# Lecture notes: an antibody Fv against a cyanobacterial cupin

The target is a cupin from Cyanobacteriota; the sequence shown may be one domain of the protein.

Target sequence: MSERCLFRFGFIWIRQMSLLPGEATPWHYDLCHRITVVLQGHTLAIEYDDRMPTKNVTYKPVQIDWDKPSAHLHRAVNSSSEFYEELTIFFLDRPGLNPQPR

Starting antibody, VH then VL: VH: QVQLQESGPGLVKPSETLSLTCTVSGYSIGFGDFFGWIRQPPGKGLEWIGSIDTEGRTSYNPSLKTRVTISVDTSKNQFSLKLSSVTAADTAVYYCARLYGDPYVPQAQRRPGGFIWGQGTMVTVSS VL: QSALTQPPSASGSPGQSVTISCTGTSSNIGRFDAVSWYQQHPGKAPKLMIYEVSKRPSGVPDRFSGSKSGNTASLTVSGLQAEDEADYYCSSLARYRRWVFGGGTKLTVL

Predicted structure:
Amino acid sequence: MSERCLFRFGFIWIRQMSLLPGEATPWHYDLCHRITVVLQGHTLAIEYDDRMPTKNVTYKPVQIDWDKPSAHLHRAVNSSSEFYEELTIFFLDRPGLNPQPR
Amino acid sequence: QVQLQESGPGLVKPSETLSLTCTVSGYSIGFGDFFGWIRQPPGKGLEWIGSIDTEGRTSYNPSLKTRVTISVDTSKNQFSLKLSSVTAADTAVYYCARLYGDPYVPQAQRRPGGFIWGQGTMVTVSS
Amino acid sequence: QSALTQPPSASGSPGQSVTISCTGTSSNIGRFDAVSWYQQHPGKAPKLMIYEVSKRPSGVPDRFSGSKSGNTASLTVSGLQAEDEADYYCSSLARYRRWVFGGGTKLTVL
Repeated sequence: MSERCLFRFGFIWIRQMSLLPGEATPWHYDLCHRITVVLQGHTLAIEYDDRMPTKNVTYKPVQIDWDKPSAHLHRAVNSSSEFYEELTIFFLDRPGLNPQPR
Repeated sequence: QVQLQESGPGLVKPSETLSLTCTVSGYSIGFGDFFGWIRQPPGKGLEWIGSIDTEGRTSYNPSLKTRVTISVDTSKNQFSLKLSSVTAADTAVYYCARLYGDPYVPQAQRRPGGFIWGQGTMVTVSS
Repeated sequence: QSALTQPPSASGSPGQSVTISCTGTSSNIGRFDAVSWYQQHPGKAPKLMIYEVSKRPSGVPDRFSGSKSGNTASLTVSGLQAEDEADYYCSSLARYRRWVFGGGTKLTVL
């Protein structure tokens, strides 16, 4: 995974992230609300550390999503043969409301 | 400058419940924080007891699971350990720890390494 | 019984290098990049030396280095000094939000 900070001021943090084919993010939680802007690539596999099945996600060019915080330890895998790239705009002053994890 | 401090009785009688509190200072605990308890019997190695997030999700060492309760009180910036039915084998230094780093940075979201440890408190189980 | 296997002892002469191994499984070291190494002197709390396999906290000298391959992590201490004589523990995140520790390695500086 390649990652670069583009902007950090107050509660706003903007990050560029990319994955070569077969690369994955680290195992992580998503602890903040964020806007994800897909710049390149079409497909990610979301793997979970619990018994949840892998979620395959397909994106349109320049797809913009609001993504909620997640209490599940997971990683995103570029399971495609194409380069994947996104911008992520984090809202650090509004940590997620935890869904009841039962 | 995040700090963790253990508090509680240093002496517990056999068959009773060991009870410790960890106070977190330097910030308000919240979503994404992950805390744990570790112990070390005299002259022996480190043993993970269990962990909790601020939503109350717990994970326990299977060898202790039937006797362990970990809880969190975000209004007091604290989390706690209860270990029931203690014996001399439970005599140890008990540490509280934060298991993950800052949660708001991609580096922090990658679970930056290691624990932030408390100083530890000796608990002796004796008649 | 420790979930991670470390040699019980290791030794080296001043100025030499020593590598301490930590062997786990595909459910811990092989799954996550969350290996940590702790140094503990007698009567002291453990001190974090390495986190996330190979990263050093501020204030830890660069003669301490970490790596992993498959299910085995390694701590290398180069340029051995007398103060490096201590117990060393590895730890890792494991599946289902568990943590596991090695049994410890007593490092002797000869």

Every structure and every outcome below is a structure prediction model's opinion of the interface, and none was measured in a laboratory.

## Step 1: VH P106->F / VH A108->Y

When P106->F / A108->Y was introduced into VH of the parent sequence, binding to the target was predicted to improve. Residues are numbered sequentially along each chain, and both of these lie in CDR-H3. P106 had rested against target E3, W13 and R15, while A108 had no steady contact. Afterwards F106 kept only W13, and Y108 hydrogen-bonded to target E3, lay against target W13 and F90, and paired backbone to backbone with target L31. The pose shifted: VH Q109 gained contact with target H28, and VL F32 lost target L73. A likely reason is that a tyrosine suits the aromatic surface of W13 and F90, though the two replacements were not separated. Both were carried forward.

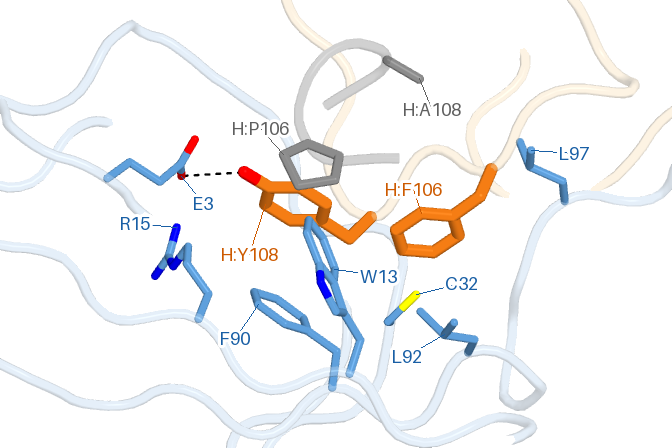
VH P106->F / A108->Y, with the old binder laid onto the new pose: old side chains gray, new ones orange, and target residues, including E3, W13, R15 and F90, blue. These views use one predicted model apiece and draw its polar contacts as dashes; the text counts only contacts that most of the models share.

## Step 2: VL Y96->G

What VL Y96->G did to predicted binding, relative to the parent sequence, was reduce it greatly. Y96 sits in CDR-L3. Its backbone hydrogen-bonded with target D49, and its ring covered target D50 and R51. With glycine, the model could no longer place the binder with confidence, so there are no new contacts to compare. Glycine has no side chain with which to cover D50 and R51, and that loss probably contributed. The parent sequence stayed as it was, with Y96 in place.

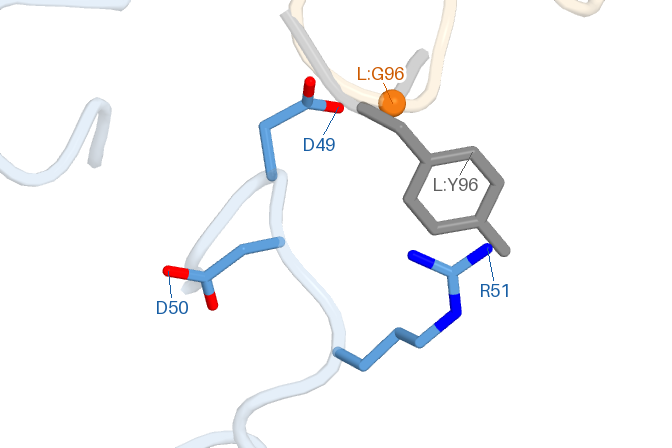
VL Y96->G, the variant laid onto the earlier design's pose, with target D49, D50 and R51.

## Step 3: VL R95->S

VL R95->S rendered the binder much less potent at binding the target, according to the prediction. R95 is the CDR-L3 neighbor of Y96, and in the parent pose it made only slight contact with target D49. The serine variant again left the model without a pose it trusted. Exchanging a positive side chain for a neutral one near an aspartate may have hurt, but so light a contact does not explain so large a drop. R95 was kept.

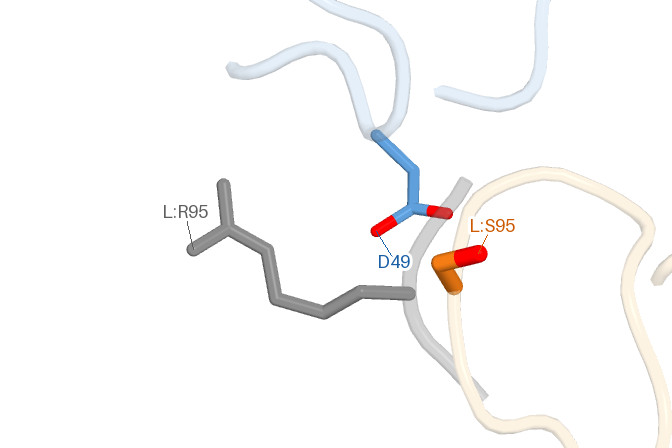
VL R95->S, the variant laid onto the earlier design's pose, with target D49.

## Step 4: VH F31->S / VL F32->D

When VH F31->S / VL F32->D was introduced into the parent sequence, binding to the target was predicted to decline sharply. VH F31, in CDR-H1, had lain against target L31, P69, S70 and A71. VL F32, in CDR-L1, had lain against target W27 and D49. No reliable pose came back for the pair. Each replacement exchanged a large aromatic ring for a small polar or charged group, which probably cost nonpolar contact. Since both changed at once, this step cannot say which mattered more. Neither was carried forward.

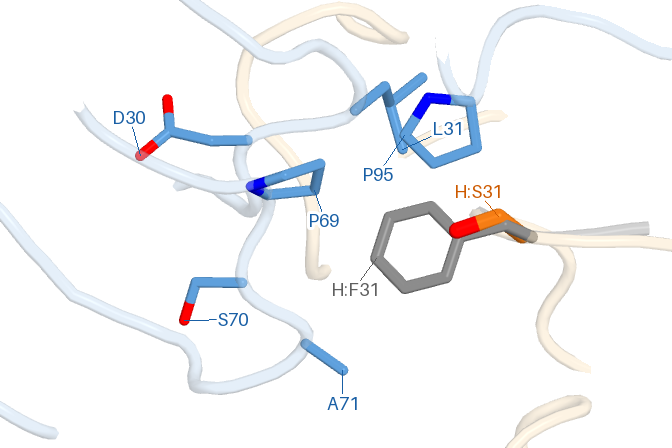
VH F31->S, the variant laid onto the earlier design's pose, with target L31, P69, S70 and A71 among the residues drawn.

## Step 5: VH Y104->D

What VH Y104->D did to predicted binding, relative to the parent sequence, was improve it. Residue 104 is in CDR-H3, and it had no steady contact with the target either as tyrosine or as aspartate. The pose shifted, and VH Q109 lost its hydrogen bond to target H28, which would not by itself suggest a gain. The contacts therefore do not explain this result. D104 joined the parent sequence, alongside F106 and Y108.

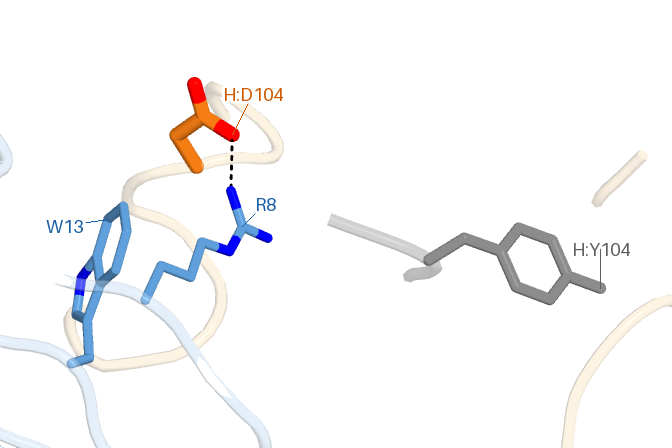
VH Y104->D, with the old binder laid onto the new pose and target R8 and W13 drawn.

## Step 6: VH R57->Y / VH R111->Y

VH R57->Y / R111->Y rendered the binder far less potent at binding the target, by prediction. R57, in CDR-H2, had only brushed target A71, and Y57 had no steady contact. R111, in CDR-H3, had rested on target P26; Y111 did the same and added target H28. Elsewhere, VL R95 formed a salt bridge with target D49. By contact alone the variant looks no poorer, so the contacts do not account for the drop. The loss of two positive charges is one possible cause. Both arginines stayed.

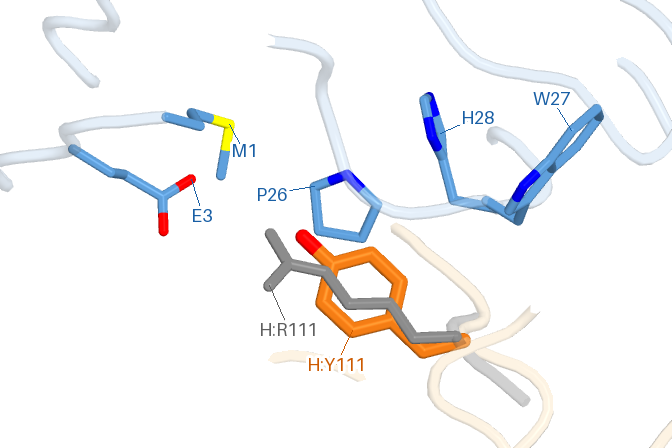
VH R111->Y, with target E3, P26, W27 and H28 among the residues drawn.

## Step 7: VH D104->Q / VH V105->I

When VH D104->Q / V105->I was introduced into the parent sequence, binding to the target was predicted to decline. Neither CDR-H3 position touched the target steadily, before or after. The pose shifted, and the hydrogen bond from VH Q107 to target R8 disappeared. Glutamine is close to aspartate in character but lacks its negative charge, so the result is compatible with a preference for charge at 104. V105 changed at the same time, however, and the contacts do not settle the matter. D104 and V105 were retained.

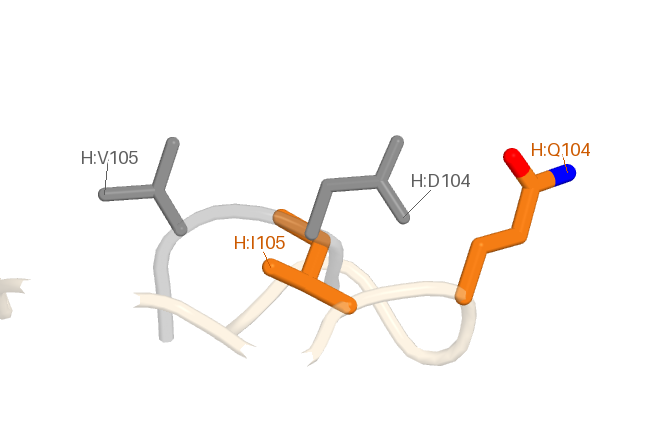
VH D104->Q / V105->I, with the old binder laid onto the new pose; no target residue is close enough to be drawn.

## Step 8: VH Y108->K

What VH Y108->K did to predicted binding, relative to the parent sequence, was reduce it greatly. In the parent pose, Y108 lay against target W13 and F90 and paired through its backbone with that of target L31. K108 kept all of these contacts, though the pose shifted and VH Q107 lost its hydrogen bond to target R8. The likeliest reason is chemical character: a flexible, positively charged chain is a poorer partner for two aromatic residues than a tyrosine ring. Y108 remained.

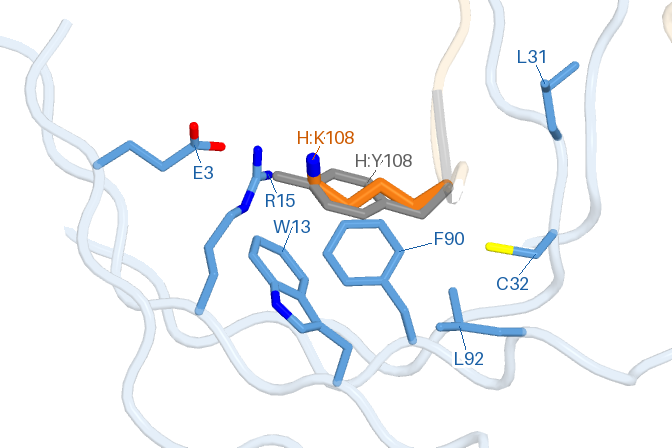
VH Y108->K, with target W13, L31 and F90 among the residues drawn.

## Step 9: VH Q107->Y

VH Q107->Y rendered the binder neither more nor less potent at binding the target, as far as the prediction could tell. Q107, in CDR-H3, had hydrogen-bonded to target R8. Y107 sat in a different pose altogether, where it lay against target M1, E3, R15, T25, P26 and H28, hydrogen-bonded to H28, and made a further hydrogen bond to E3 through its backbone. So many new contacts without a gain suggest that something was given up elsewhere, but the contacts do not show what. With no advantage predicted, the parent sequence kept Q107.

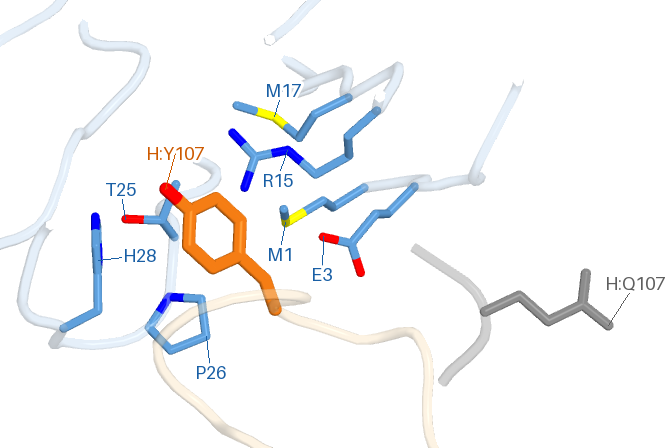
VH Q107->Y, with the old binder laid onto the new pose and target E3, R15, P26 and H28 among the residues drawn.

## Step 10: VH Y108->F

When VH Y108->F was introduced into the parent sequence, binding to the target was predicted to decline. This replacement removes a single hydroxyl group. F108 still lay against target W13 and F90, and its backbone still paired with that of target L31. The hydroxyl therefore seems to be worth something here. What it does is less clear: the hydrogen bond to target E3 seen in step 1 was no longer present in this parent pose. Y108 was kept again.

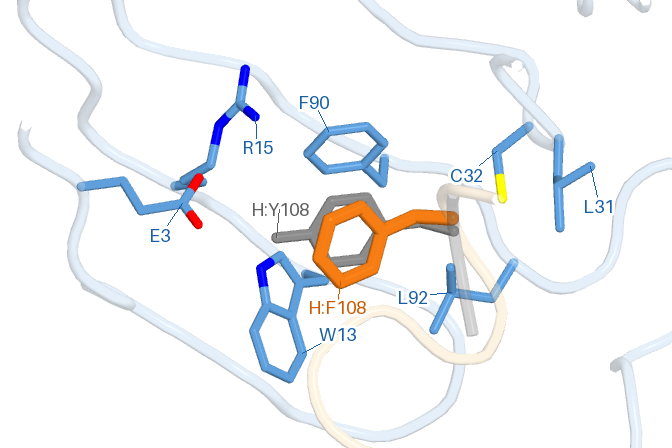
VH Y108->F, with target E3, W13, L31 and F90 among the residues drawn.

## Step 11: VH Y108->G / VH R111->T

What VH Y108->G / R111->T did to predicted binding, relative to the parent sequence, was reduce it. G108 kept the backbone pairing with target L31 but lost the contact with target W13 and F90. T111 made only light contact with target P26, W27 and H28, where R111 had rested firmly on P26. New contacts appeared elsewhere: VH F106 reached target R8, and VH Q109 hydrogen-bonded to target R15 and H28. Evidently these did not compensate. Two large side chains had been cut down, and the lost contact area is a plausible reason, though the shares cannot be divided. The parent sequence was unchanged.

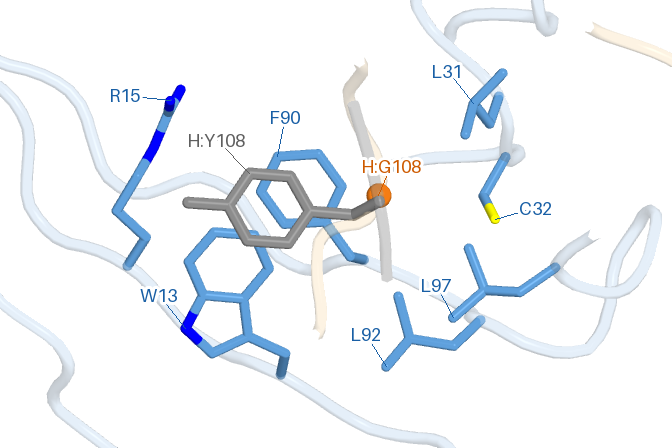
VH Y108->G, with target W13, L31 and F90 among the residues drawn.

## Step 12: VH Q107->D / VL F32->E

VH Q107->D / VL F32->E rendered the binder less potent at binding the target, by prediction. D107 lost the hydrogen bond to target R8 and only grazed target C32. E32 still lay against target W27 but no longer against target D49. The pose shifted as well. A glutamate near an aspartate is likely to be unfavorable, since both are negative, but the change at 107 may have contributed too. Q107 and F32 both stayed.

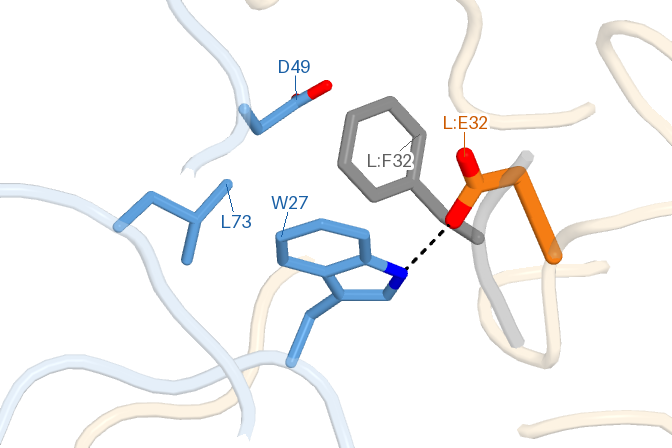
VL F32->E, with target W27, D49 and L73.

## Step 13: VL F32->L

When VL F32->L was introduced into the parent sequence, binding to the target was predicted to decline sharply. This step tests position 32 alone. L32 kept its contact with target W27 and lost the one with target D49. Leucine is nonpolar but smaller than phenylalanine and has no ring, so an aromatic side chain appears to matter beside W27. One puzzle remains: the pair containing glutamate in step 12 fell less far, and the contacts do not say why. F32 was kept.

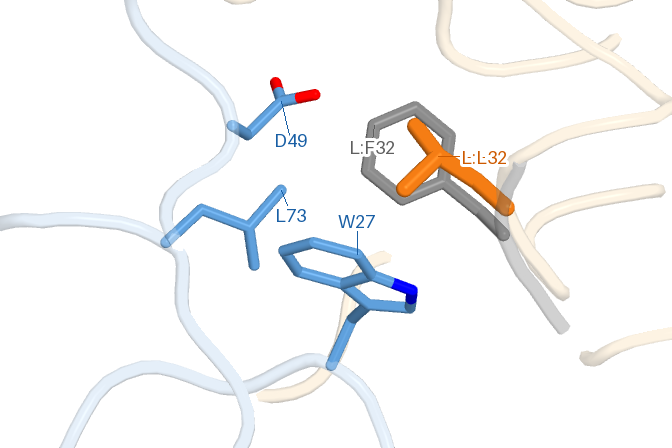
VL F32->L, with target W27, D49 and L73.

## Step 14: VL R31->N

What VL R31->N did to predicted binding, relative to the parent sequence, was reduce it greatly. R31, in CDR-L1, had been busy: it lay against target W27, hydrogen-bonded to W27 through its backbone, hydrogen-bonded through its side chain to the backbone of target Y48, and formed a salt bridge with target D49. N31 kept only a backbone pairing with W27. The pose shifted, and VH Y108 lost both target F90 and its pairing with target L31. Asparagine is shorter and uncharged, so it cannot replace the salt bridge. R31 stayed.

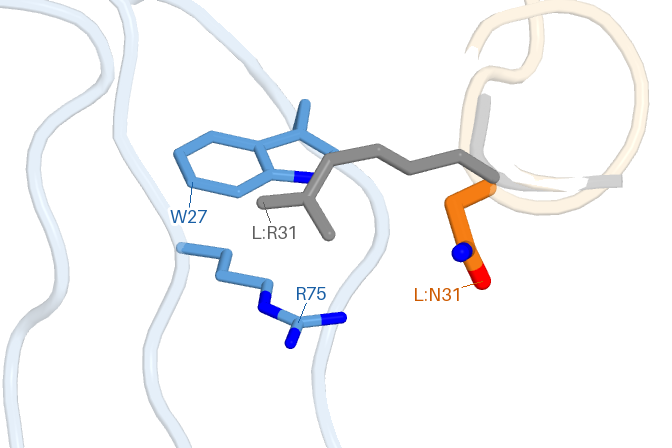
VL R31->N, with the old binder laid onto the new pose and target W27 and R75 drawn.

## Step 15: VH F106->I

VH F106->I rendered the binder more potent at binding the target, by prediction. By this stage F106 was only grazing target L31, and I106 did the same. The contacts therefore do not explain the gain. At most, one may infer that a bulky aromatic ring is not needed at this CDR-H3 position and that a smaller nonpolar side chain serves better. I106 was carried forward, together with D104 and Y108.

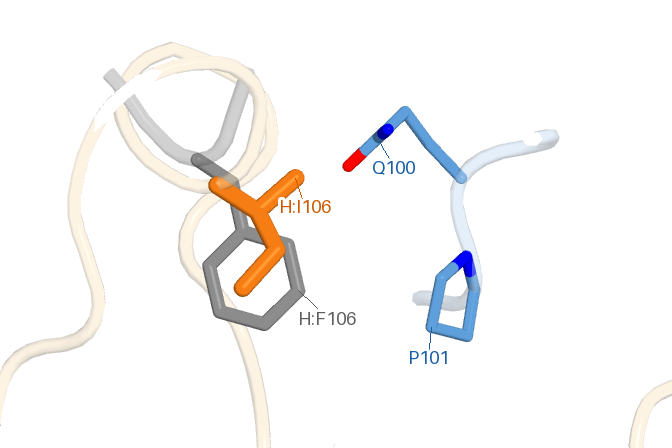
VH F106->I, with target Q100 and P101.

## Step 16: VH R111->Y / VL R31->L

When VH R111->Y / VL R31->L was introduced into the parent sequence, binding to the target was predicted to decline sharply. In the new parent pose, R111 formed a salt bridge with target E3 and rested on target P26. Y111 kept P26 and added target H28, but the salt bridge was gone. L31 of VL only skimmed target W27, having lost the hydrogen bonds to W27 and to the backbone of target Y48. The pose shifted. Both replacements removed a positive charge, which is the probable common fault, although their separate costs are unknown. Both arginines were retained.

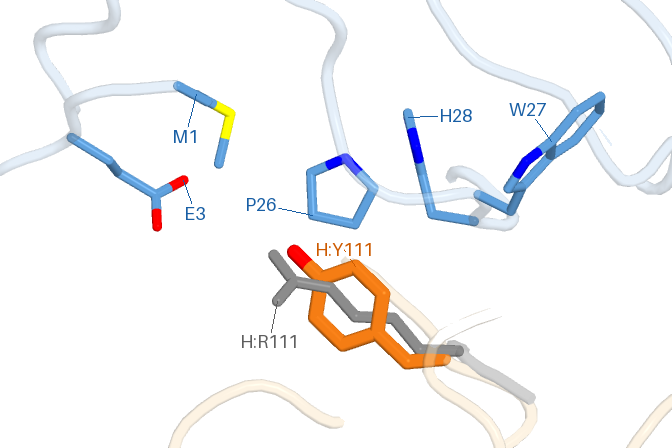
VH R111->Y, with target E3, P26, W27 and H28 among the residues drawn.

## Step 17: VH R111->S / VL Y96->N

What VH R111->S / VL Y96->N did to predicted binding, relative to the parent sequence, was reduce it greatly. S111 lost both the salt bridge with target E3 and the contact with target P26, and merely brushed target W27. N96 made only light contact with target D49 and D50, where Y96 had rested firmly on D50. Two sizeable side chains gave way to small ones, and the weakened contact probably mattered at both places, in proportions this step cannot reveal. The parent sequence stood.

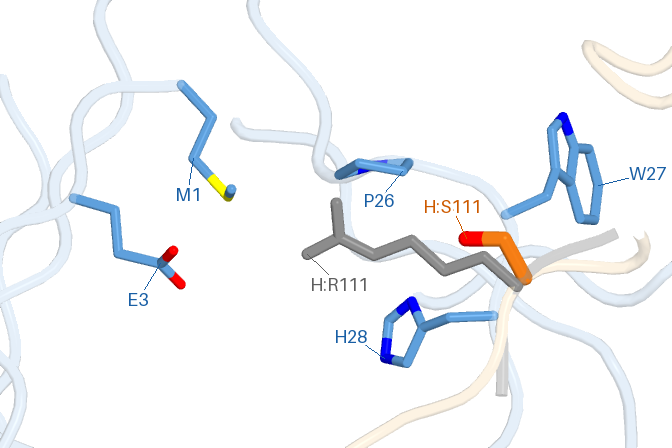
VH R111->S, with target E3, P26, W27 and H28 among the residues drawn.

## The best design

The best design overall was the one reached in step 15. It differs from the starting antibody by three VH replacements, Y104->D, P106->I and A108->Y, and its predicted improvement over the start is large.

Best design, VH then VL: VH: QVQLQESGPGLVKPSETLSLTCTVSGYSIGFGDFFGWIRQPPGKGLEWIGSIDTEGRTSYNPSLKTRVTISVDTSKNQFSLKLSSVTAADTAVYYCARLYGDPDVIQYQRRPGGFIWGQGTMVTVSS VL: QSALTQPPSASGSPGQSVTISCTGTSSNIGRFDAVSWYQQHPGKAPKLMIYEVSKRPSGVPDRFSGSKSGNTASLTVSGLQAEDEADYYCSSLARYRRWVFGGGTKLTVL

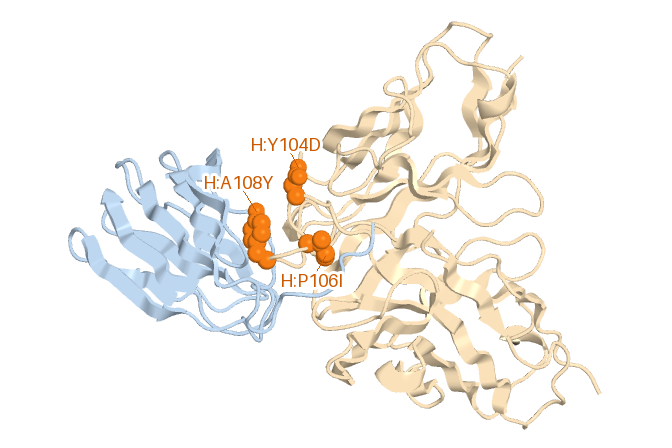
The whole final complex, target pale blue and binder pale orange, with the side chains that differ from the start shown as orange spheres.

## What this target wants from a binder

The predictions favor a tyrosine at VH 108, against target W13 and F90. Lysine and phenylalanine each lowered predicted binding there on their own, and glycine did so alongside a second change. Both the ring and its hydroxyl seem to count.

They favor arginine at VL 31, where it serves target W27, Y48 and D49; asparagine alone was much worse. They also favor arginine at VH 111, near target E3 and P26. Tyrosine, threonine and serine all accompanied declines there, but always with another replacement, so that lesson is less certain. VL R95 should be kept too, although its slight contact does not explain its importance.

Aromatic side chains are favored in the light chain at 32, beside target W27, and at 96, beside target D50. Leucine at 32 and glycine at 96 each failed badly in prediction. VH F31 may matter similarly, but it was changed only together with VL F32.

Two positions improved without a contact to explain it. VH 104 did better as aspartate than as tyrosine, and VH 106 did better as isoleucine than as phenylalanine. VH 107 tolerated tyrosine without gain.

What to avoid, then, is removing the arginines that face the target's acidic residues, shrinking the aromatic side chains, or placing a positive charge between W13 and F90. Contact lists alone are also an unsafe guide: several variants kept or gained contacts and were still predicted to bind less well.